Side-chain substitutions in a nanobody designed against the toxin RelE

The target is the bacterial addiction module toxin RelE: MNLTLIITPEFARAVKSLLKKYRLILNDLKTLEQELSTGEAKAVELGRNCYKTRLPNSSIPVGKSGGFRIIYFYKKDDKIYLLDIYSKTEMGNIRDARLIEILKSNHLE

The starting nanobody is: DVQLVESGGGLVQPGGSLRLSCAASESIAKMPILAWYRQGPGEQRELVAVIFSSGSTYYADSVKGRFTISRDNAKNMVYLLMSNLRPEDTAVYYCNRGPYAPWGQGTQVTVSS

This is the structural model for those sequences.
């Protein structure tokens, strides 16, 4: 099954912010694209058809914590919407209010 | 396998402009991230600009305000419009989906008086 990744404006904004600190993030996102499109990503359900997955951060030393967290929306079709990305060292968990705002802005649900 | 072929390079005077093109062998509409990189003489390849499928863009500080990345999904093209070119912009320019995807041949841009 070929799944298509849709980049939301919020996700793009988050990546642009992280690019300043993590120069290899585009490589990590390429890996994410492959894992999500093939159905190989391991994820935790957040409700509202949203999921959280972890992505290694190639810009930091191997074996260090501080990888990325990816929030995405998927509802039994051929599309995955990337909603947010953050580094664990900069933020703990996405707030429900922010998640709902991103979903409303992208007309998801 | 997607091929990305760069073109539009050449010799230009400082202060000049040039538009680079990147032709894809498949639809770019499903490619969420596309980028231009460059490699100057004796330099490592560096990120120049990124365009997301959302339309958002990112630019390296060295080119911000002078370069514009764009995409045309209907034509399967990515562009890099370069203005106010400087000798330091001399490099082979590459279009790619990320640093570990296969690289094309690139297109040479030379800025010299």
């Amino acid at each position: 099954m070929n799944l298509t990744l849709i980049i939301t404006p919020e996700f793009a904004r988050a990546v642009k912010s992280l690019l300043k600190k993590y120069r290899l993030i585009l490589n990590d996102l390429k890996t994410l694209e492959q894992e999500l499109s093939t159905g190989e990503a391991k994820a935790v359900e957040l409700g509202r058809n949203c999921y959280k997955t972890r992505l290694p951060n190639s810009s930091i030393p191997v074996g260090k914590s501080g990888g990325f967290r990816i929030i995405y929306f998927y509802k039994k079709d051929d599309k995955i919407y990337l909603l947010d990305i953050y580094s664990k060292t900069e933020m703990g968990n996405i707030r429900d209010a922010r998640l709902i705002e991103i979903l409303k802005s992208n007309h998801l649900e | 396998d997607v091929q990305l072929v760069e073109s539009g390079g050449g010799l230009v005077q400082p202060g000049g402009s040039l538009r680079l093109s990147c032709a894809a062998s498949e639809s770019i509409a499903k490619m969420p991230i596309l980028a231009w990189y460059r490699q100057g003489p004796g330099e490592q390849r560096e990120l120049v600009a990124v365009i997301f499928s959302s339309g958002s863009t990112y630019y390296a500080d060295s080119v911000k305000g002078r370069f514009t990345i764009s995409r045309d999904n209907a034509k399967n093209m990515v562009y890099l419009l370069m203005s106010n070119l400087r000798p330091e912009d001399t490099a082979v320019y590459y279009c790619n989906r990320g640093p570990y995807a296969p690289w094309g041949q690139g297109t040479q841009v030379t800025v010299s008086s």

The site spans a helical face of RelE (including Ala12, Val15, Lys16, Leu19, Leu26, Asn27, Leu29, Lys30 and Glu33), strand residues Leu5, Ile7 and Leu82, and loop residues such as Arg23 and Leu24. Numbering is sequential along each chain, not an antibody scheme. All structures and binding changes here are computed, not measured. Each mutant is built on the running best and compared with it.

Mutant 1. Serine goes in place of Ala101, a binder CDR3 residue that only grazes the target's Lys30. The modelled interaction is essentially unchanged. Serine makes the same glancing contact, so the starting design remains the running best.

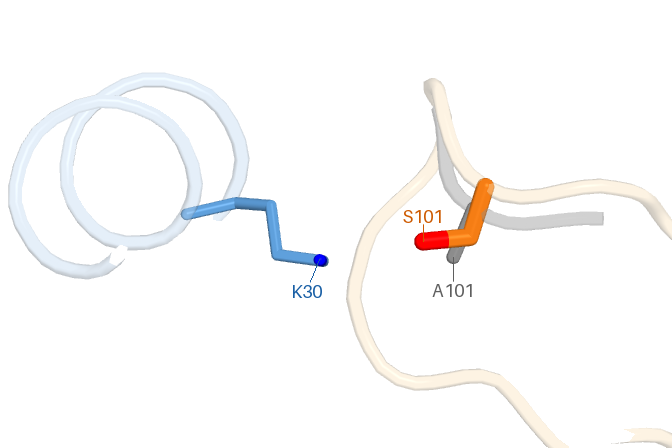
Serine in place of Ala101 near target Lys30, with the old side chain gray, the new one orange and target residues blue. Here and below, any dashes link polar atoms that lie close in one sampled model; the text goes by what most predictions agree on, which may be fewer bonds.

Mutant 2. Glutamate goes in place of CDR2's Tyr58, which lies against the target's Lys16 and Leu19. This is predicted to destabilize the complex severely, and no reliable binding arrangement emerges. A carboxylate might look suited to lysine, but the ring probably serves to cover leucine and the lysine's hydrocarbon stem.

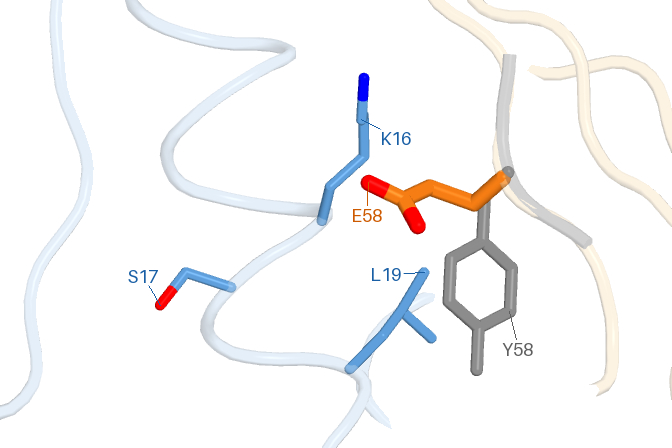
Glutamate in place of Tyr58, overlaid on the earlier pose near target Lys16 and Leu19.

Mutant 3. Aspartate goes in place of Thr57, whose backbone hydrogen-bonds to the target's Lys16, and tyrosine in place of Ala101, at the edge of target Lys30. The expected result is a much weaker binder. Its placement is uncertain, and the loss cannot be assigned to either substitution.

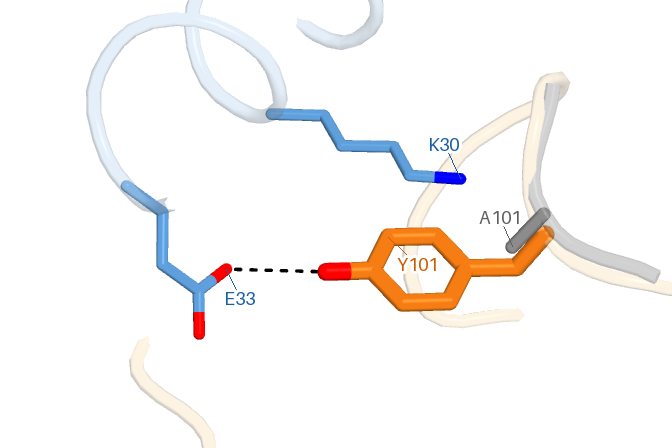
Tyrosine in place of Ala101, with target Lys30 and Glu33.

Mutant 4. CDR2 takes phenylalanine in place of Ser53 and tyrosine in place of Ser54. The first serine skims the target's Ile7, and the second rests against it. The pair is expected to reduce affinity sharply, with no dependable docking. Two rings may be too bulky beside the target's strand.

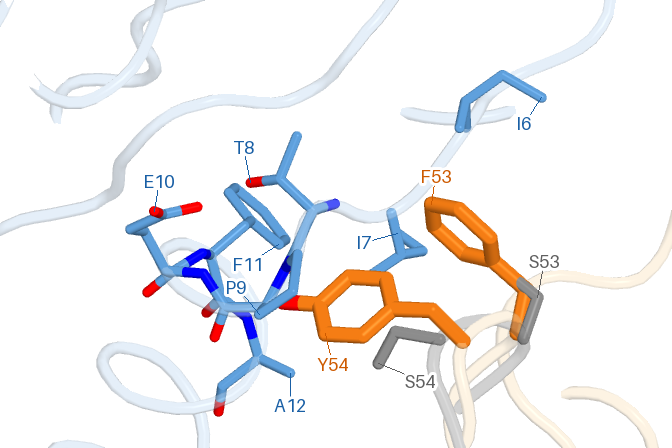
Phenylalanine and tyrosine in place of Ser53 and Ser54, overlaid on the earlier pose around target Ile7.

Mutant 5. Lysine goes in place of CDR1's Pro32, which touches the target's Ile7 and Glu33, and glycine in place of Tyr58, which covers target Lys16 and Leu19. The modelled interaction gets far weaker, and the binder's position is unresolved. Losing the ring is a plausible cause, though the lysine is not tested alone.

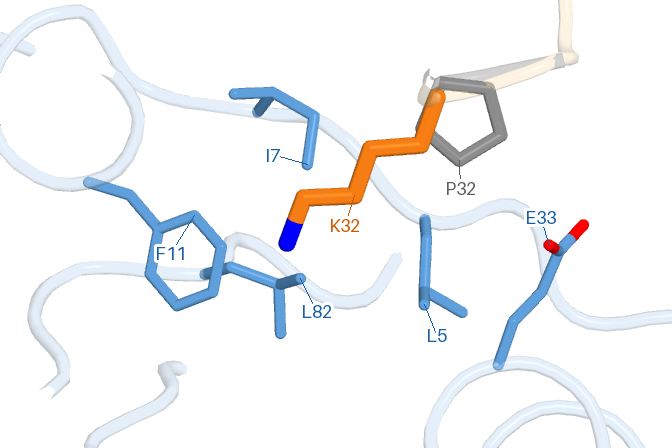
Lysine in place of Pro32, overlaid on the earlier pose near target Leu5, Ile7 and Glu33.

Mutant 6. Valine goes in place of CDR2's Phe52, which sits among the target's Ile7, Ala12, Val15 and Lys16. A large drop in affinity is predicted, and no trustworthy complex is found. Valine is hydrophobic too, but probably too short to span this patch.

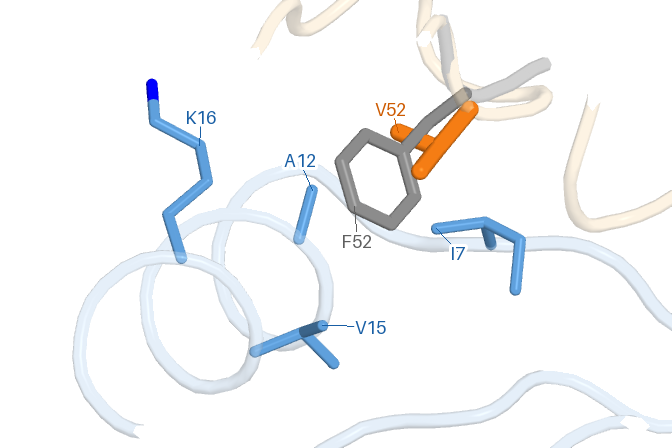
Valine in place of Phe52, overlaid on the earlier pose with target Ile7, Ala12, Val15 and Lys16.

Mutant 7. Tryptophan goes in place of Phe52, facing the same target patch. This is predicted to destabilize the complex greatly, again without a settled orientation. With both a smaller and a larger side chain disfavored, the patch seems to select for shape as well as hydrophobicity.

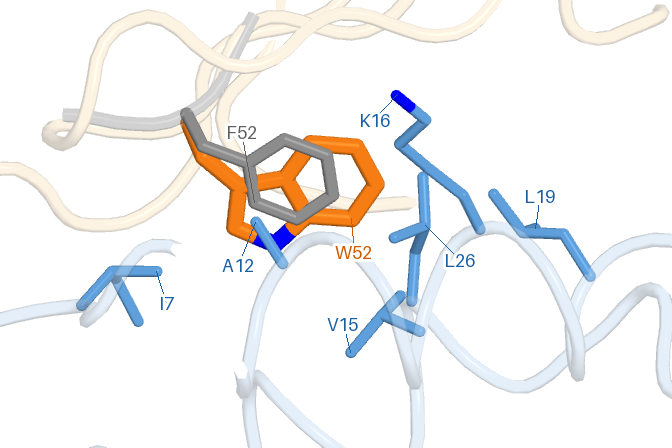
Tryptophan in place of Phe52, overlaid on the earlier pose near target Ile7, Val15 and Lys16.

Mutant 8. Arginine goes in place of Tyr58, which lies on target Lys16 and Leu19, and leucine in place of Ala101, which brushes target Lys30. This is expected to be a far weaker binder, and it cannot be placed reliably. Every mutant lacking Tyr58 so far fits a need for its ring, although leucine may contribute here.

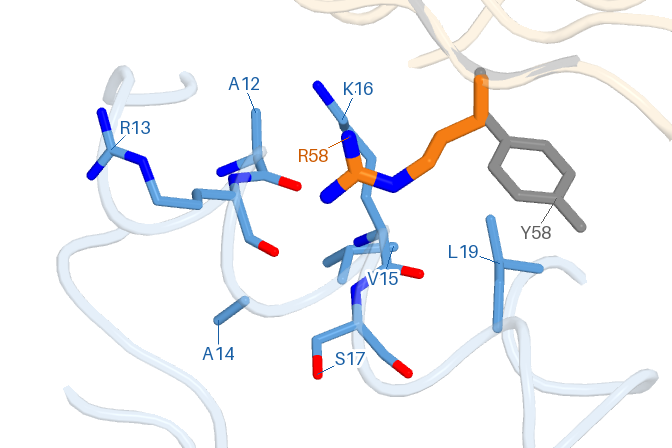
Arginine in place of Tyr58, overlaid on the earlier pose near target Lys16 and Leu19.

Mutant 9. Phenylalanine goes in place of CDR3's Pro99, which meets the target's Leu26 and Asn27. The modelled interaction gets much weaker, with no convincing binding mode. A bulky aromatic ring may fit poorly in this part of the loop.

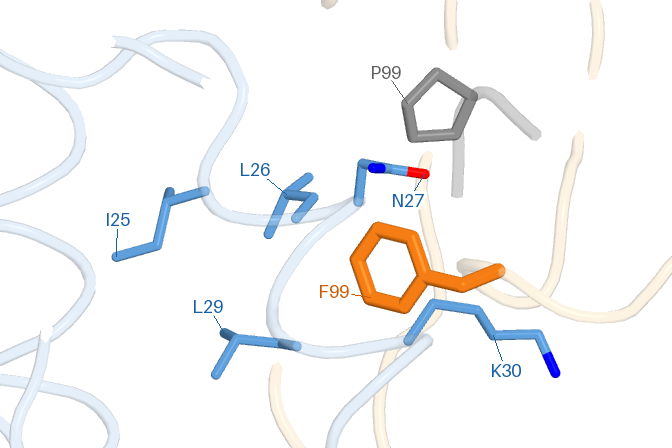
Phenylalanine in place of Pro99, overlaid on the earlier pose near target Leu26 and Asn27.

Mutant 10. Tyrosine goes in place of Pro32 (against target Ile7 and Glu33) and histidine in place of Pro99 (against target Leu26 and Asn27). Together they are expected to reduce affinity. The binder repositions, with Tyr32 on the target's Ile7, Thr8 and Pro9, and His99 on its Leu29 and Glu33. Binder Phe52 loses target Ala12, and binder Tyr100 loses target Asn27. The rings seem to be accommodated at the expense of the original fit.

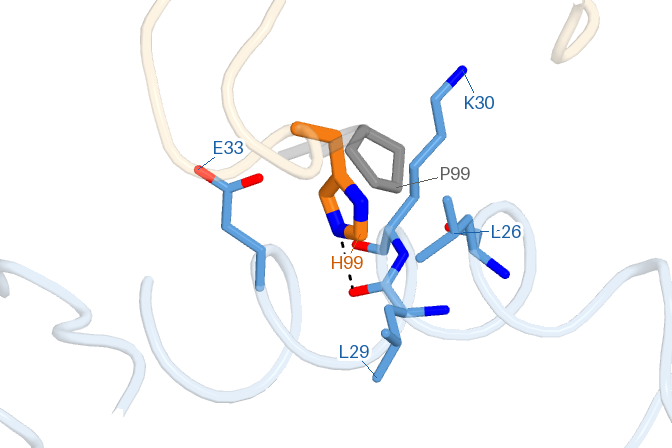
Histidine in place of Pro99, with the old binder overlaid on the new pose near target Leu29 and Glu33.

Mutant 11. Valine goes in place of CDR1's Ile33, which nestles against the target's Leu26 and Leu29. Predicted affinity falls steeply, and the docking becomes uncertain. Only one carbon is removed, which suggests that reach into this leucine patch matters.

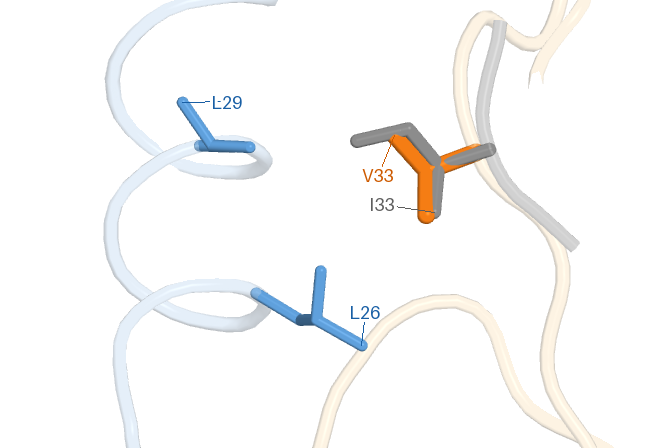
Valine in place of Ile33, with target Leu26 and Leu29.

Mutant 12. Glycine goes in place of Thr57, which bonds to the target's Lys16 through its backbone. This is predicted to stabilize the complex and becomes the running best. The hydrogen bond persists, binder Arg97 gains contact with target Lys30, and binder Ile33 loses target Leu26. These contacts do not clearly explain the gain, though glycine may ease the CDR2 backbone.

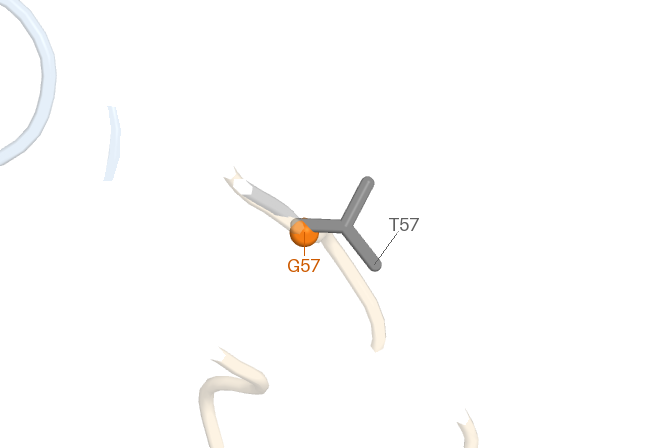
Glycine in place of Thr57, with no target residue close enough to draw.

Mutant 13. Serine again goes in place of Ala101, which now rests against the target's Lys30. The modelled interaction gets stronger, and Ser101 joins Gly57 in the running best. Its hydroxyl can accept a hydrogen bond, and one now forms with Lys30. The substitution that was neutral in mutant 1 probably benefits from the closer approach in this background.

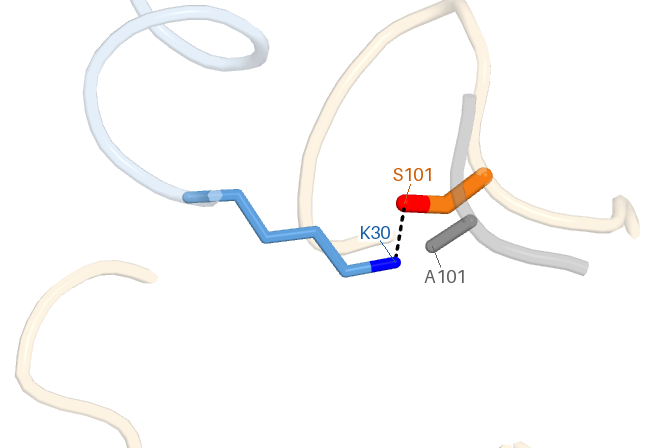
Serine in place of Ala101, beside target Lys30.

Mutant 14. Threonine goes in place of Pro32, the neighbor of target Ile7 and Glu33. This is expected to enhance affinity and is carried forward. Thr32 keeps both contacts, reaches target Leu5, and hydrogen-bonds to Glu33 through backbone and side chain. Binder Ile33 regains target Leu26, while binder Phe52 loses target Ile7. Proline has no backbone NH to donate, so supplying one probably helps.

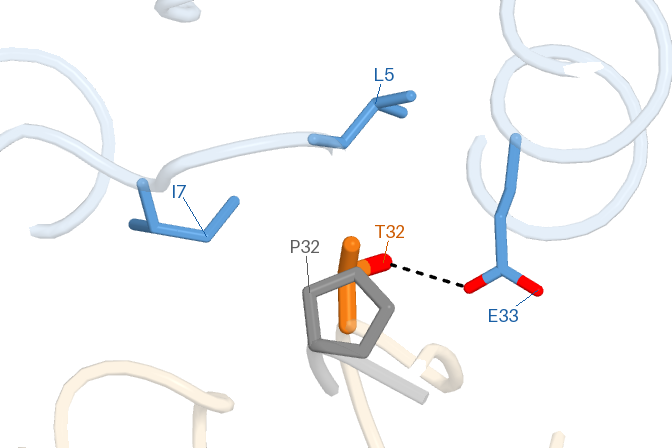
Threonine in place of Pro32, with target Leu5, Ile7 and Glu33.

Mutant 15. Alanine goes in place of CDR3's Gly98, which lightly touches the target's Leu26 and Asn27. The expected outcome is a much weaker binder. The nanobody slides, leaving Ala98 skimming target Ile7 and Leu26. Binder Ile33 picks up target Ile7 and Val15, and binder Val50 picks up target Leu19, but Thr32 loses Leu5 and its hydrogen bonds to Glu33. There may be no room for even a methyl group.

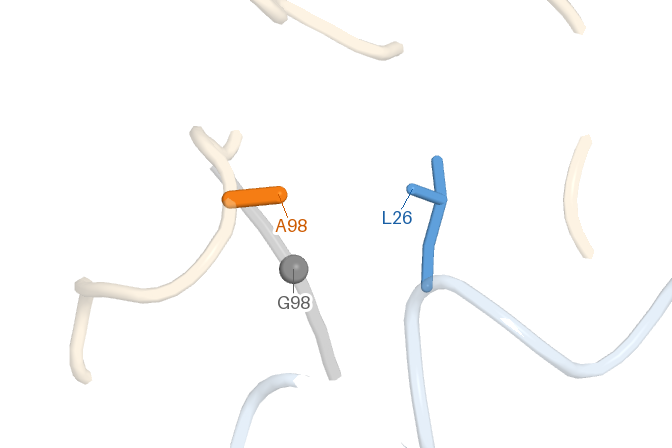
Alanine in place of Gly98, with the old binder overlaid on the new pose near target Leu26.

Mutant 16. Leucine goes in place of CDR3's Arg97, which lies along the target's Lys30 and forms a salt bridge with its Glu33. This is predicted to destabilize the complex heavily, and no credible arrangement remains. Leucine cannot pair with a carboxylate, which likely accounts for the loss.

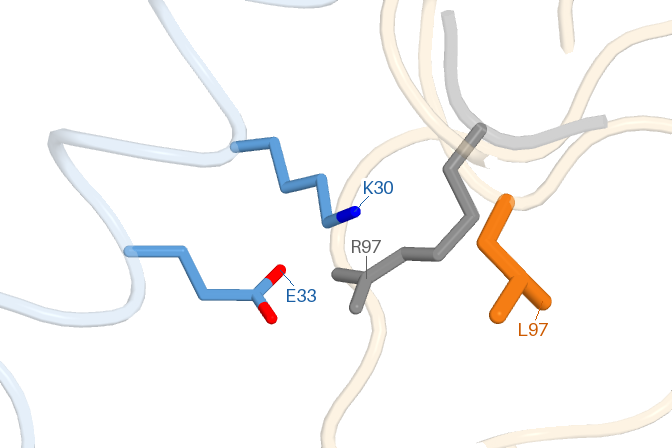
Leucine in place of Arg97, overlaid on the earlier pose with target Lys30 and Glu33.

Mutant 17. Leucine goes in place of Thr32, which touches target Leu5 and Ile7 and hydrogen-bonds to Glu33. Asparagine goes in place of Tyr100, which lies on target Leu24 and Asn27. The modelled interaction gets stronger, and both enter the running best. Leu32 gives up the side-chain hydrogen bond but keeps the backbone one and extends to target Leu82. Asn100 makes a backbone hydrogen bond to Asn27. Elsewhere, binder Phe52 regains Ile7, Pro99 loses Asn27, and Ser101 switches its bond from Lys30 to Asn27. Fuller hydrophobic contact and the new polar bonds could both help, and neither substitution is isolated.

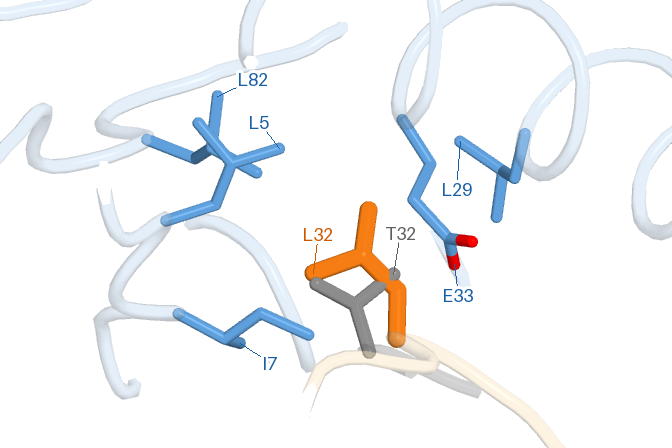
Leucine in place of Thr32, with target Leu5, Ile7, Glu33 and Leu82.

Mutant 18. Glutamine goes in place of Pro99, which now touches the target's Leu24. Predicted affinity stays about level, so the running best stands. Gln99 keeps Leu24, hydrogen-bonds to the backbone of target Arg23, and uses its own backbone to bond to Asn27. Binder Asn100 also settles against Asn27, while Ser101 trades Asn27 for Lys30. The added bonds may merely offset lost contact with water or lost loop rigidity.

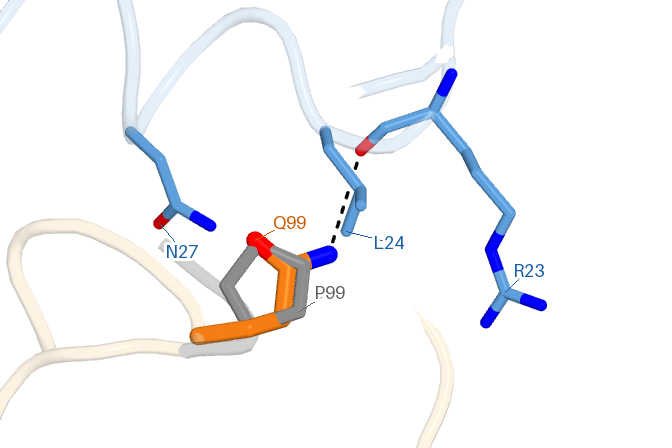
Glutamine in place of Pro99, with target Arg23, Leu24 and Asn27.

The overall best is mutant 17, which carries Leu32, Gly57, Asn100 and Ser101. It is expected to be a far stronger binder than the start, and its interface is predicted with confidence. Its sequence is: DVQLVESGGGLVQPGGSLRLSCAASESIAKMLILAWYRQGPGEQRELVAVIFSSGSGYYADSVKGRFTISRDNAKNMVYLLMSNLRPEDTAVYYCNRGPNSPWGQGTQVTVSS

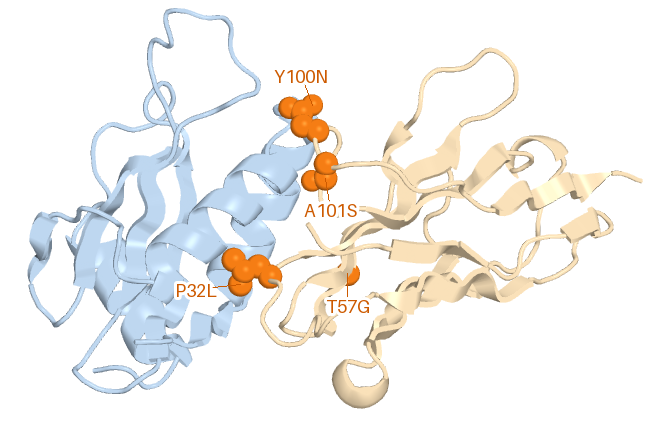
The final complex, with the target pale blue, the binder pale orange and the side chains that differ from the start as orange spheres.

Against this face of RelE, the predictions favor closely fitted hydrophobic side chains: binder Phe52 on target Ile7, Val15 and Lys16, Tyr58 on Lys16 and Leu19, and Ile33 on Leu26 and Leu29. Target Glu33 appears to want a positive partner, Arg97, plus a backbone NH from position 32, where threonine or leucine also reaches the strand residues. Glycine is favored at 57 and 98, and small polar residues at 100 and 101 suit the edge around target Asn27 and Lys30, though Asn100 is tested only alongside Leu32.

The predictions argue against resizing Phe52, shortening Ile33, replacing Tyr58 or Arg97, and adding a side chain at 98. They also disfavor an aromatic ring at 99, where proline and glutamine fare alike, and paired rings at 53 and 54.